Designing a minibinder against Akkermansia Mu-like prophage protein gp36

The target, Mu-like prophage protein gp36 from Akkermansia: MWEPLTEDVLNQVLNAGELASVTRDRAQVQPDPIPGILAETAATIRSRIASGGRTKLQGGPDCIPGELMAEAGAIVRYRVLVRFALAMTEERVGEWKHANEVLRELSSGSYVIADDASGKTPSPHYSGRPPRWGMSRHGGVM

The starting minibinder: MPLSLAEALAELKARLFALIDAIEDAQFGLNIFRHYLKKNGKSEEPEELYERLERLRKEAQEIIRLAEEIAAEQQ

A model of the two together, with the target as the first chain:
Amino acid sequence: MWEPLTEDVLNQVLNAGELASVTRDRAQVQPDPIPGILAETAATIRSRIASGGRTKLQGGPDCIPGELMAEAGAIVRYRVLVRFALAMTEERVGEWKHANEVLRELSSGSYVIADDASGKTPSPHYSGRPPRWGMSRHGGVM
Amino acid sequence: MPLSLAEALAELKARLFALIDAIEDAQFGLNIFRHYLKKNGKSEEPEELYERLERLRKEAQEIIRLAEEIAAEQQ
Repeated sequence: MWEPLTEDVLNQVLNAGELASVTRDRAQVQPDPIPGILAETAATIRSRIASGGRTKLQGGPDCIPGELMAEAGAIVRYRVLVRFALAMTEERVGEWKHANEVLRELSSGSYVIADDASGKTPSPHYSGRPPRWGMSRHGGVM
Repeated sequence: MPLSLAEALAELKARLFALIDAIEDAQFGLNIFRHYLKKNGKSEEPEELYERLERLRKEAQEIIRLAEEIAAEQQ
């Protein structure tokens, strides 16, 4: 299912101190950068999916597959924290790097979105992607 | 053999995505410095560099958007 990427994601990926800092700092900047960051992130994900050529885009320009919401959150968090010069942990940087890796896999067609798995037939075009490919994504056995 | 228009646009987008990733990596490297200086009240020069990187990142995004418009017109 495809869902809009909204500001609610900030409540999910920022802690209370970060939220307070962002709220204060965004009020002092014209234009407010948050809507733009959200729109650009959704557009990036949608562009990556379209480039992969495996999945038709759904919903409006703000909509992304729900299964990618964690990756979108990591990217939004990264962009927001960098925009306001806020501290970022190594764990959060790692999550951003992983999210970008998923986006690269979407662009290459290596990542198949399970959007149709909600009801009926997943795409019959899983050819060329054996189950063990997922194991090697993290430097595992080949 | 020359690329089709669709293949050329896809390659252009791939290169622009890579450029954006590289710019964001640079912005993170700069952000460590920016955060430190912000806490110590000295942030003017790093902010100018950050803004230049941000303008470049946005230009790359706009080129991707234009490539997508061209690709859509070919349908």

All structures and binding outcomes here were computed, and none was measured.

Design 1. We begin on the binder's second helix with Y50M, which made predicted affinity much lower. Tyrosine had rested against target V82 and R83, whereas methionine reached only V82, and binder K38 lost its salt bridge to target D25. The broad ring probably helped seat this end of the binder. The starting sequence remained the working design.

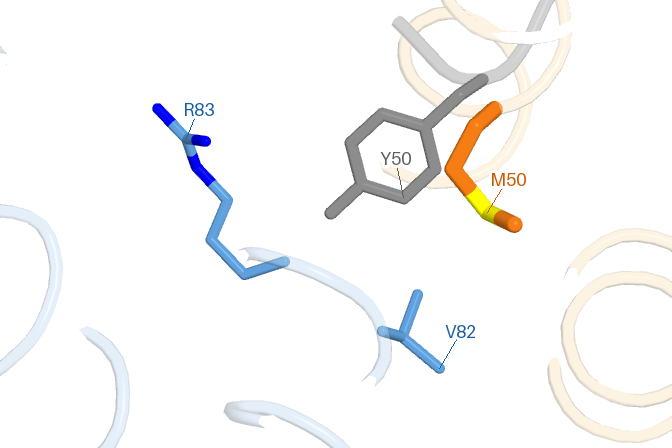
Y50M beside target V82 and R83, with the old side chain gray, the new one orange and target residues blue. The close-ups each come from a single predicted structure, whose polar contacts are dashed; the description keeps to bonds found in a majority of the models.

Design 2. With E24K, K38N, Y50E and E68Y together, the modelled interface deteriorated sharply, and no reliable pose emerged. The original residues had made salt bridges to target R79 and D25, packed against V82 and R83, and hydrogen-bonded to S47. Lysine facing R79 would be expected to repel it, but no single substitution could be blamed.

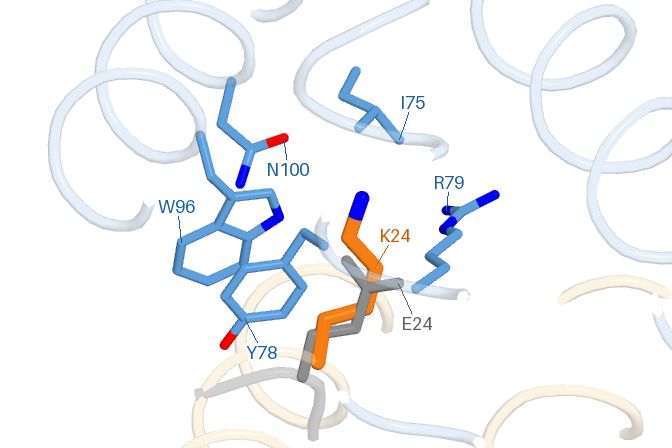
E24K laid onto the earlier pose, near target Y78, R79 and W96.

Design 3. Q27V, H35K, K38I and Y50R left the binder less likely to bind, by the model. V27 only grazed the target, while positions 35 and 38 lost their hold on its F84–A87 stretch and D25. R50 still met target V82 but brought positive charge close to R83. The set was dropped.

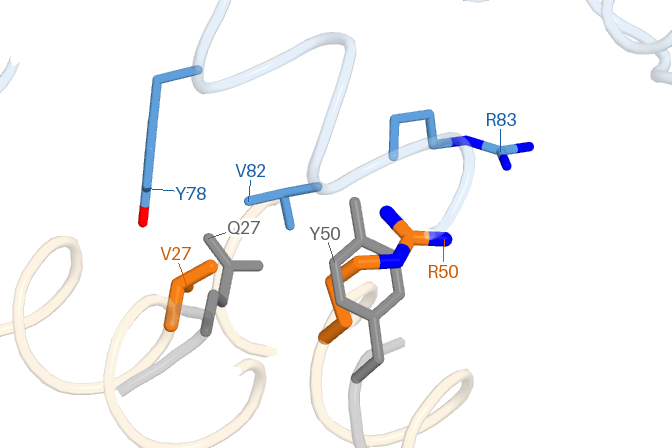
Y50R and Q27V near target Y78, V82 and R83.

Design 4. Next came H35V alone, on the first helix, and predicted affinity was higher. Histidine had hydrogen-bonded to the backbone of target A85 and touched L86 and A87. Valine gave up that bond but nestled against the same residues, and binder F28 gained contacts with target Y78 and W96. A compact hydrophobic side chain seemed to suit this nonpolar loop. This became the working design.

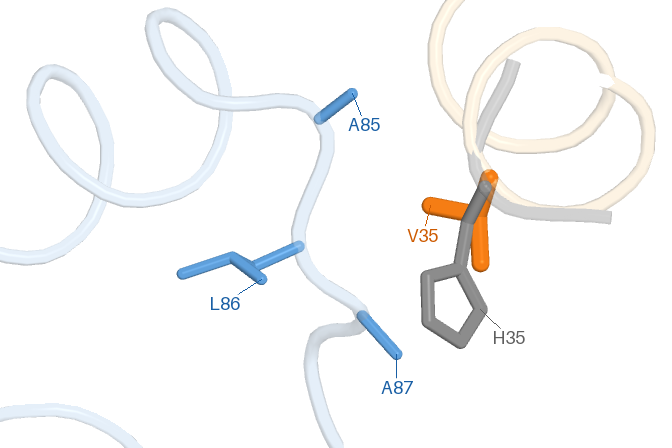
H35V against target A85, L86 and A87.

Design 5. K13R, F17M, E24D and F28S were combined along the first helix, and the modelled interface deteriorated. R13 lost the hydrogen bond to target S51, and M17 left S47, although D24 kept the salt bridge to R79. Serine could hardly reach the patch of target Y78, V93 and W96 that F28 had covered. The pose shifted, perhaps partly for want of that packing, and none of these substitutions was kept.

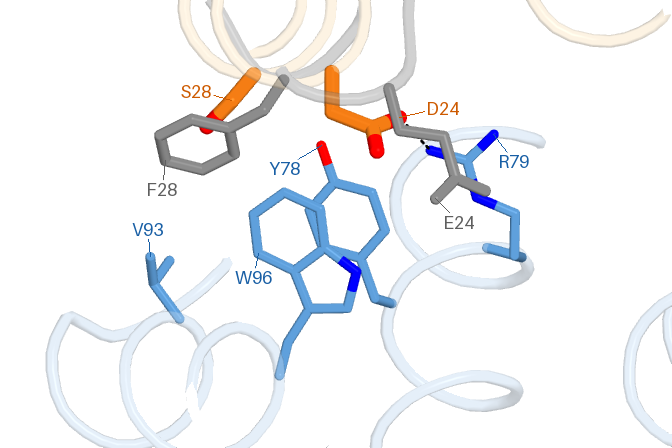
E24D and F28S near target Y78, R79, V93 and W96.

Design 6. Predicted affinity was far lower with D21S, R34M, K58N and E68D. Serine gave up the salt bridges to target R48 and R104, and asparagine the one to E40. Methionine could not replace arginine's hydrogen bond to the V82 backbone, while D68 still bonded to target S47. Losing charge pairs on both helices plausibly contributed.

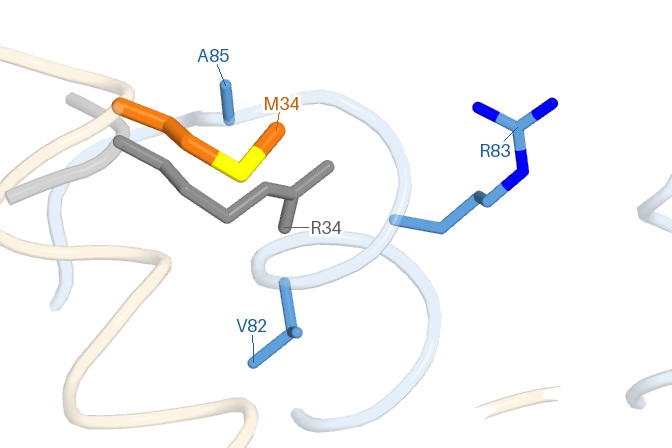
R34M near target V82, R83 and A85.

Design 7. R57Y, on the second helix, left predicted affinity about the same. Arginine had paired with target E40 but sat near the positive R79. Tyrosine lay against R79 instead, and binder E54 and Q27 gained polar contacts with that arginine. The gains and the loss may have cancelled, and the working design stood.

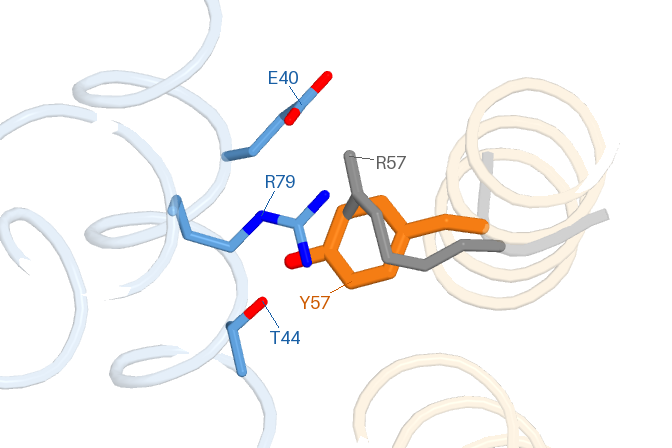
R57Y among target E40, T44 and R79.

Design 8. The pair A14E and E24D made binding less likely, by the model. Position 14 had no lasting target contact before or after, and the shorter D24 still engaged target Y78 and R79. Elsewhere, binder F17 and E68 lost contacts with target S47, but the substituted sites offered no clear explanation. The pair was set aside.

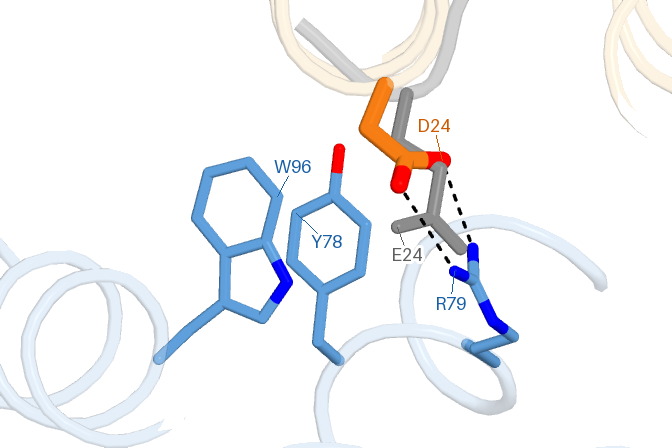
E24D beside target Y78, R79 and W96.

Design 9. Now take A14E and E24D again, together with E54D and R57Y: the modelled interface improved. D54 no longer sat close to the like-charged target E40, and Y57 packed against both E40 and R79. D24 held target Y78, though without the R79 salt bridge, and E14 made no lasting contact. Relief of repulsion may have helped, but E54D was never tested alone. Notice that substitutions that were neutral or harmful earlier belonged to a favorable combination. All four entered the working design.

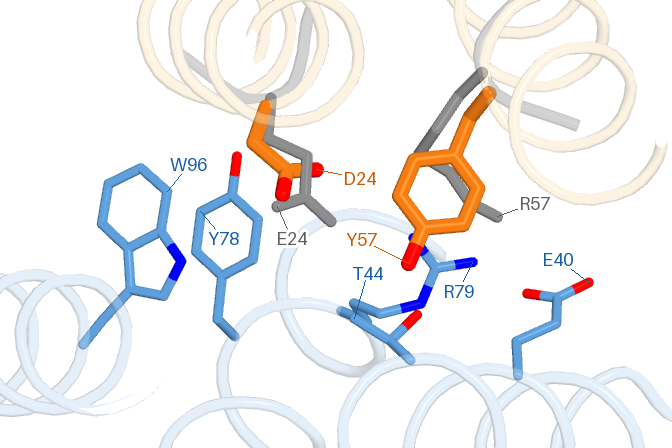
E24D and R57Y with target E40, Y78, R79 and W96.

Design 10. K38F with Y50Q made the binder much less likely to bind, by the model, which could not place it with confidence. Phenylalanine lacked lysine's means of pairing with target D25 and bonding to the F84 backbone. Glutamine removed the ring that had lain on target V82 and R83. Either loss could have mattered.

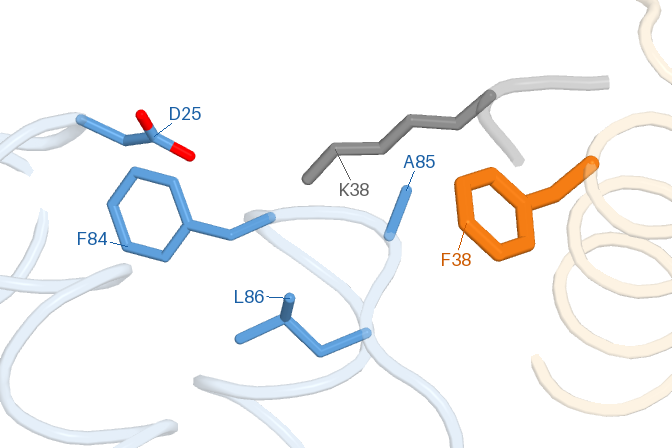
K38F laid onto the earlier pose, near target D25, F84, A85 and L86.

Design 11. After N31K, on the first helix, predicted affinity was far lower, and no dependable pose was found. Asparagine had tucked against target V82 while hydrogen-bonding to the backbone of L86. A longer, charged side chain probably fitted poorly in that largely nonpolar setting.

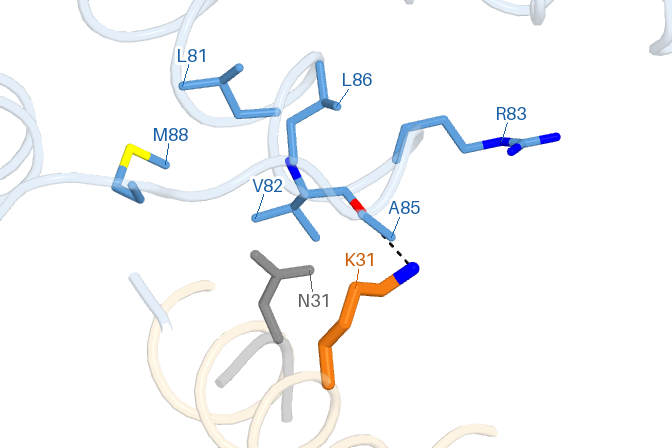
N31K near target V82, A85, L86 and M88.

Design 12. One turn along, R34I caused the modelled interface to deteriorate severely, leaving the pose uncertain. Arginine had lain on target A85 and hydrogen-bonded to the V82 backbone. Isoleucine, like the methionine of design 6, had no side-chain donor, which suggests that this bond mattered.

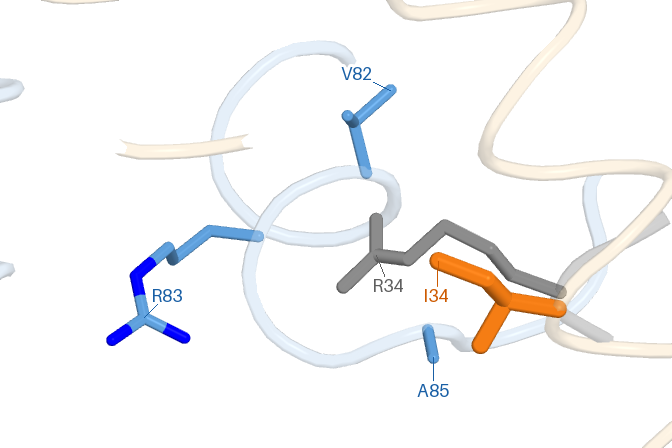
R34I near target V82, R83 and A85.

Design 13. Back at position 31, N31E also made binding far less likely, by the model, again without a trustworthy pose. With both charges disfavored, the likely requirement was asparagine's short, neutral amide, able to sit beside target V82 and bond to the L86 backbone.

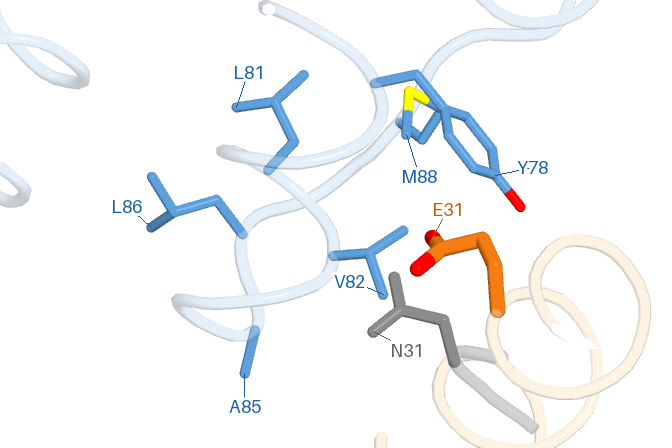
N31E near target L81, V82, L86 and M88.

Design 14. Replacing the binder's own D25, on the first helix, through D25Y gave much lower predicted affinity. Aspartate had only brushed target W96, and tyrosine packed against it. Meanwhile, binder F17, D24 and Y57 lost packing with target S47, Y78 and E40, respectively. The new contact apparently did not make up for disturbances elsewhere.

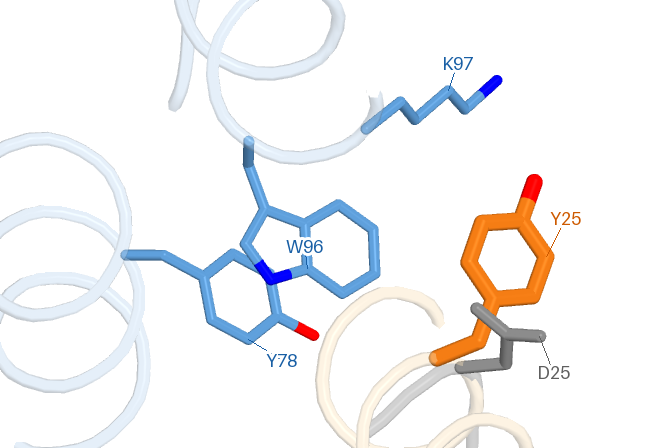
D25Y beside target Y78, W96 and K97.

Design 15. The modelled interface deteriorated greatly with F17Y, Q27K, D54Y and Y57D, and no convincing pose remained. F17 had covered target S47, R48, S51 and S107, Q27 had touched V82, and D54 had grazed R79. Aspartate at 57 would put negative charge where the ring had met target E40, though the individual effects could not be separated.

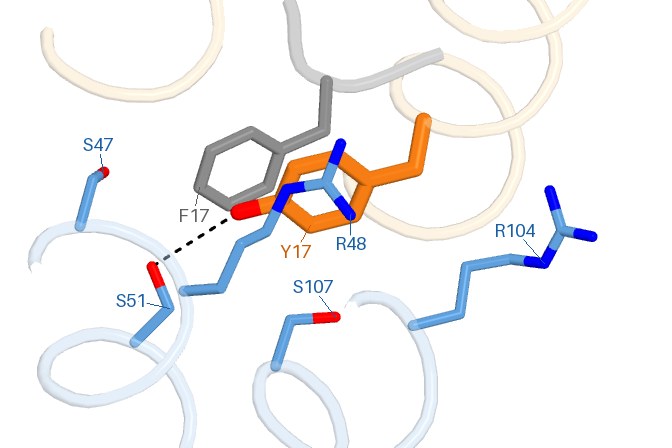
F17Y near target S47, R48, S51 and S107.

Design 16. With D21E and F28L, both on the first helix, predicted affinity was higher. The longer glutamate kept the salt bridges to target R48 and R104 and also reached N100. Leucine lost phenylalanine's contact with target W96 and the backbone bond to Y78, but still covered Y78, M88 and V93, so this patch seemed not to require a ring. Neither substitution was isolated, and both joined the working design.

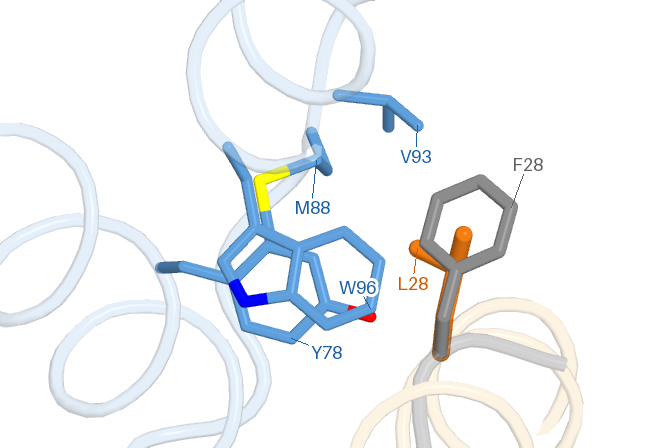
F28L against target Y78, M88, V93 and W96.

Design 17. F17M with D25A left the binder far less likely to bind, by the model. Methionine touched target R48 and S107 but, as in design 5, left S47. A25 lost aspartate's light touch on target Y78 and W96, and binder E21 lost its salt bridge to R48. Either substitution may have unsettled the first helix, and both were discarded.

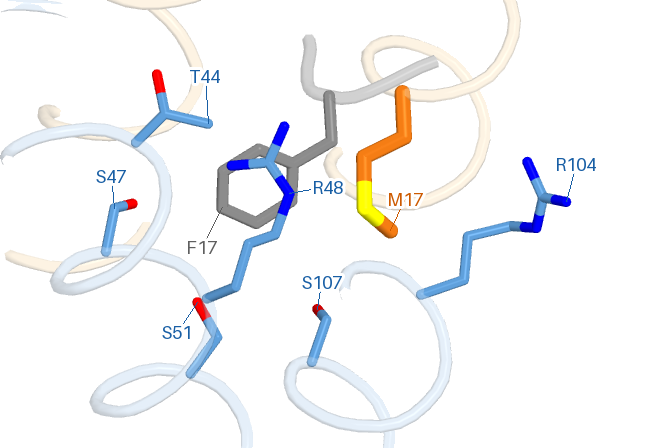
F17M near target S47, R48, R104 and S107.

The best sequence was design 16, carrying A14E, D21E, E24D, F28L, H35V, E54D and R57Y, with a confidently modelled interface and far higher predicted affinity than the start: MPLSLAEALAELKERLFALIEAIDDAQLGLNIFRVYLKKNGKSEEPEELYERLDRLYKEAQEIIRLAEEIAAEQQ

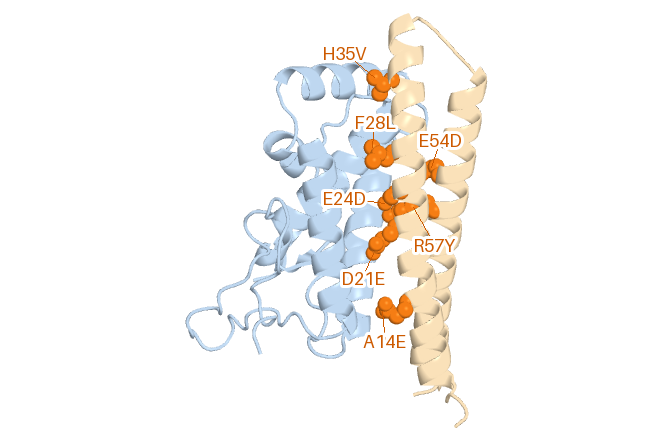
The final complex, with the target pale blue, the binder pale orange and side chains that differ from the start as orange spheres.

So what did this target want? The predictions favored acidic binder residues facing its arginines: in the final model, E14 and E21 paired with R48, E21 also with R104, and D24 and D54 with R79. Binder K38 and K58 answered target D25 and E40. They favored hydrophobic packing from L28 on target Y78, M88 and V93, and from V35 on A85 and L86. Rings served at binder F17, over target S47 and R48, at Y50, over V82 and R83, and at Y57, over E40 and R79. Binder N31 and R34 supplied hydrogen bonds to the target backbone from V82 to L86.

The clearest things to avoid, by the predictions, were a charge at binder position 31, a nonpolar residue at 34, loss of the ring at 50, and a bulky ring at 25. The preferences at 14, 17, 21, 24, 28, 38, 54 and 58 were less certain, because those positions changed only in combination.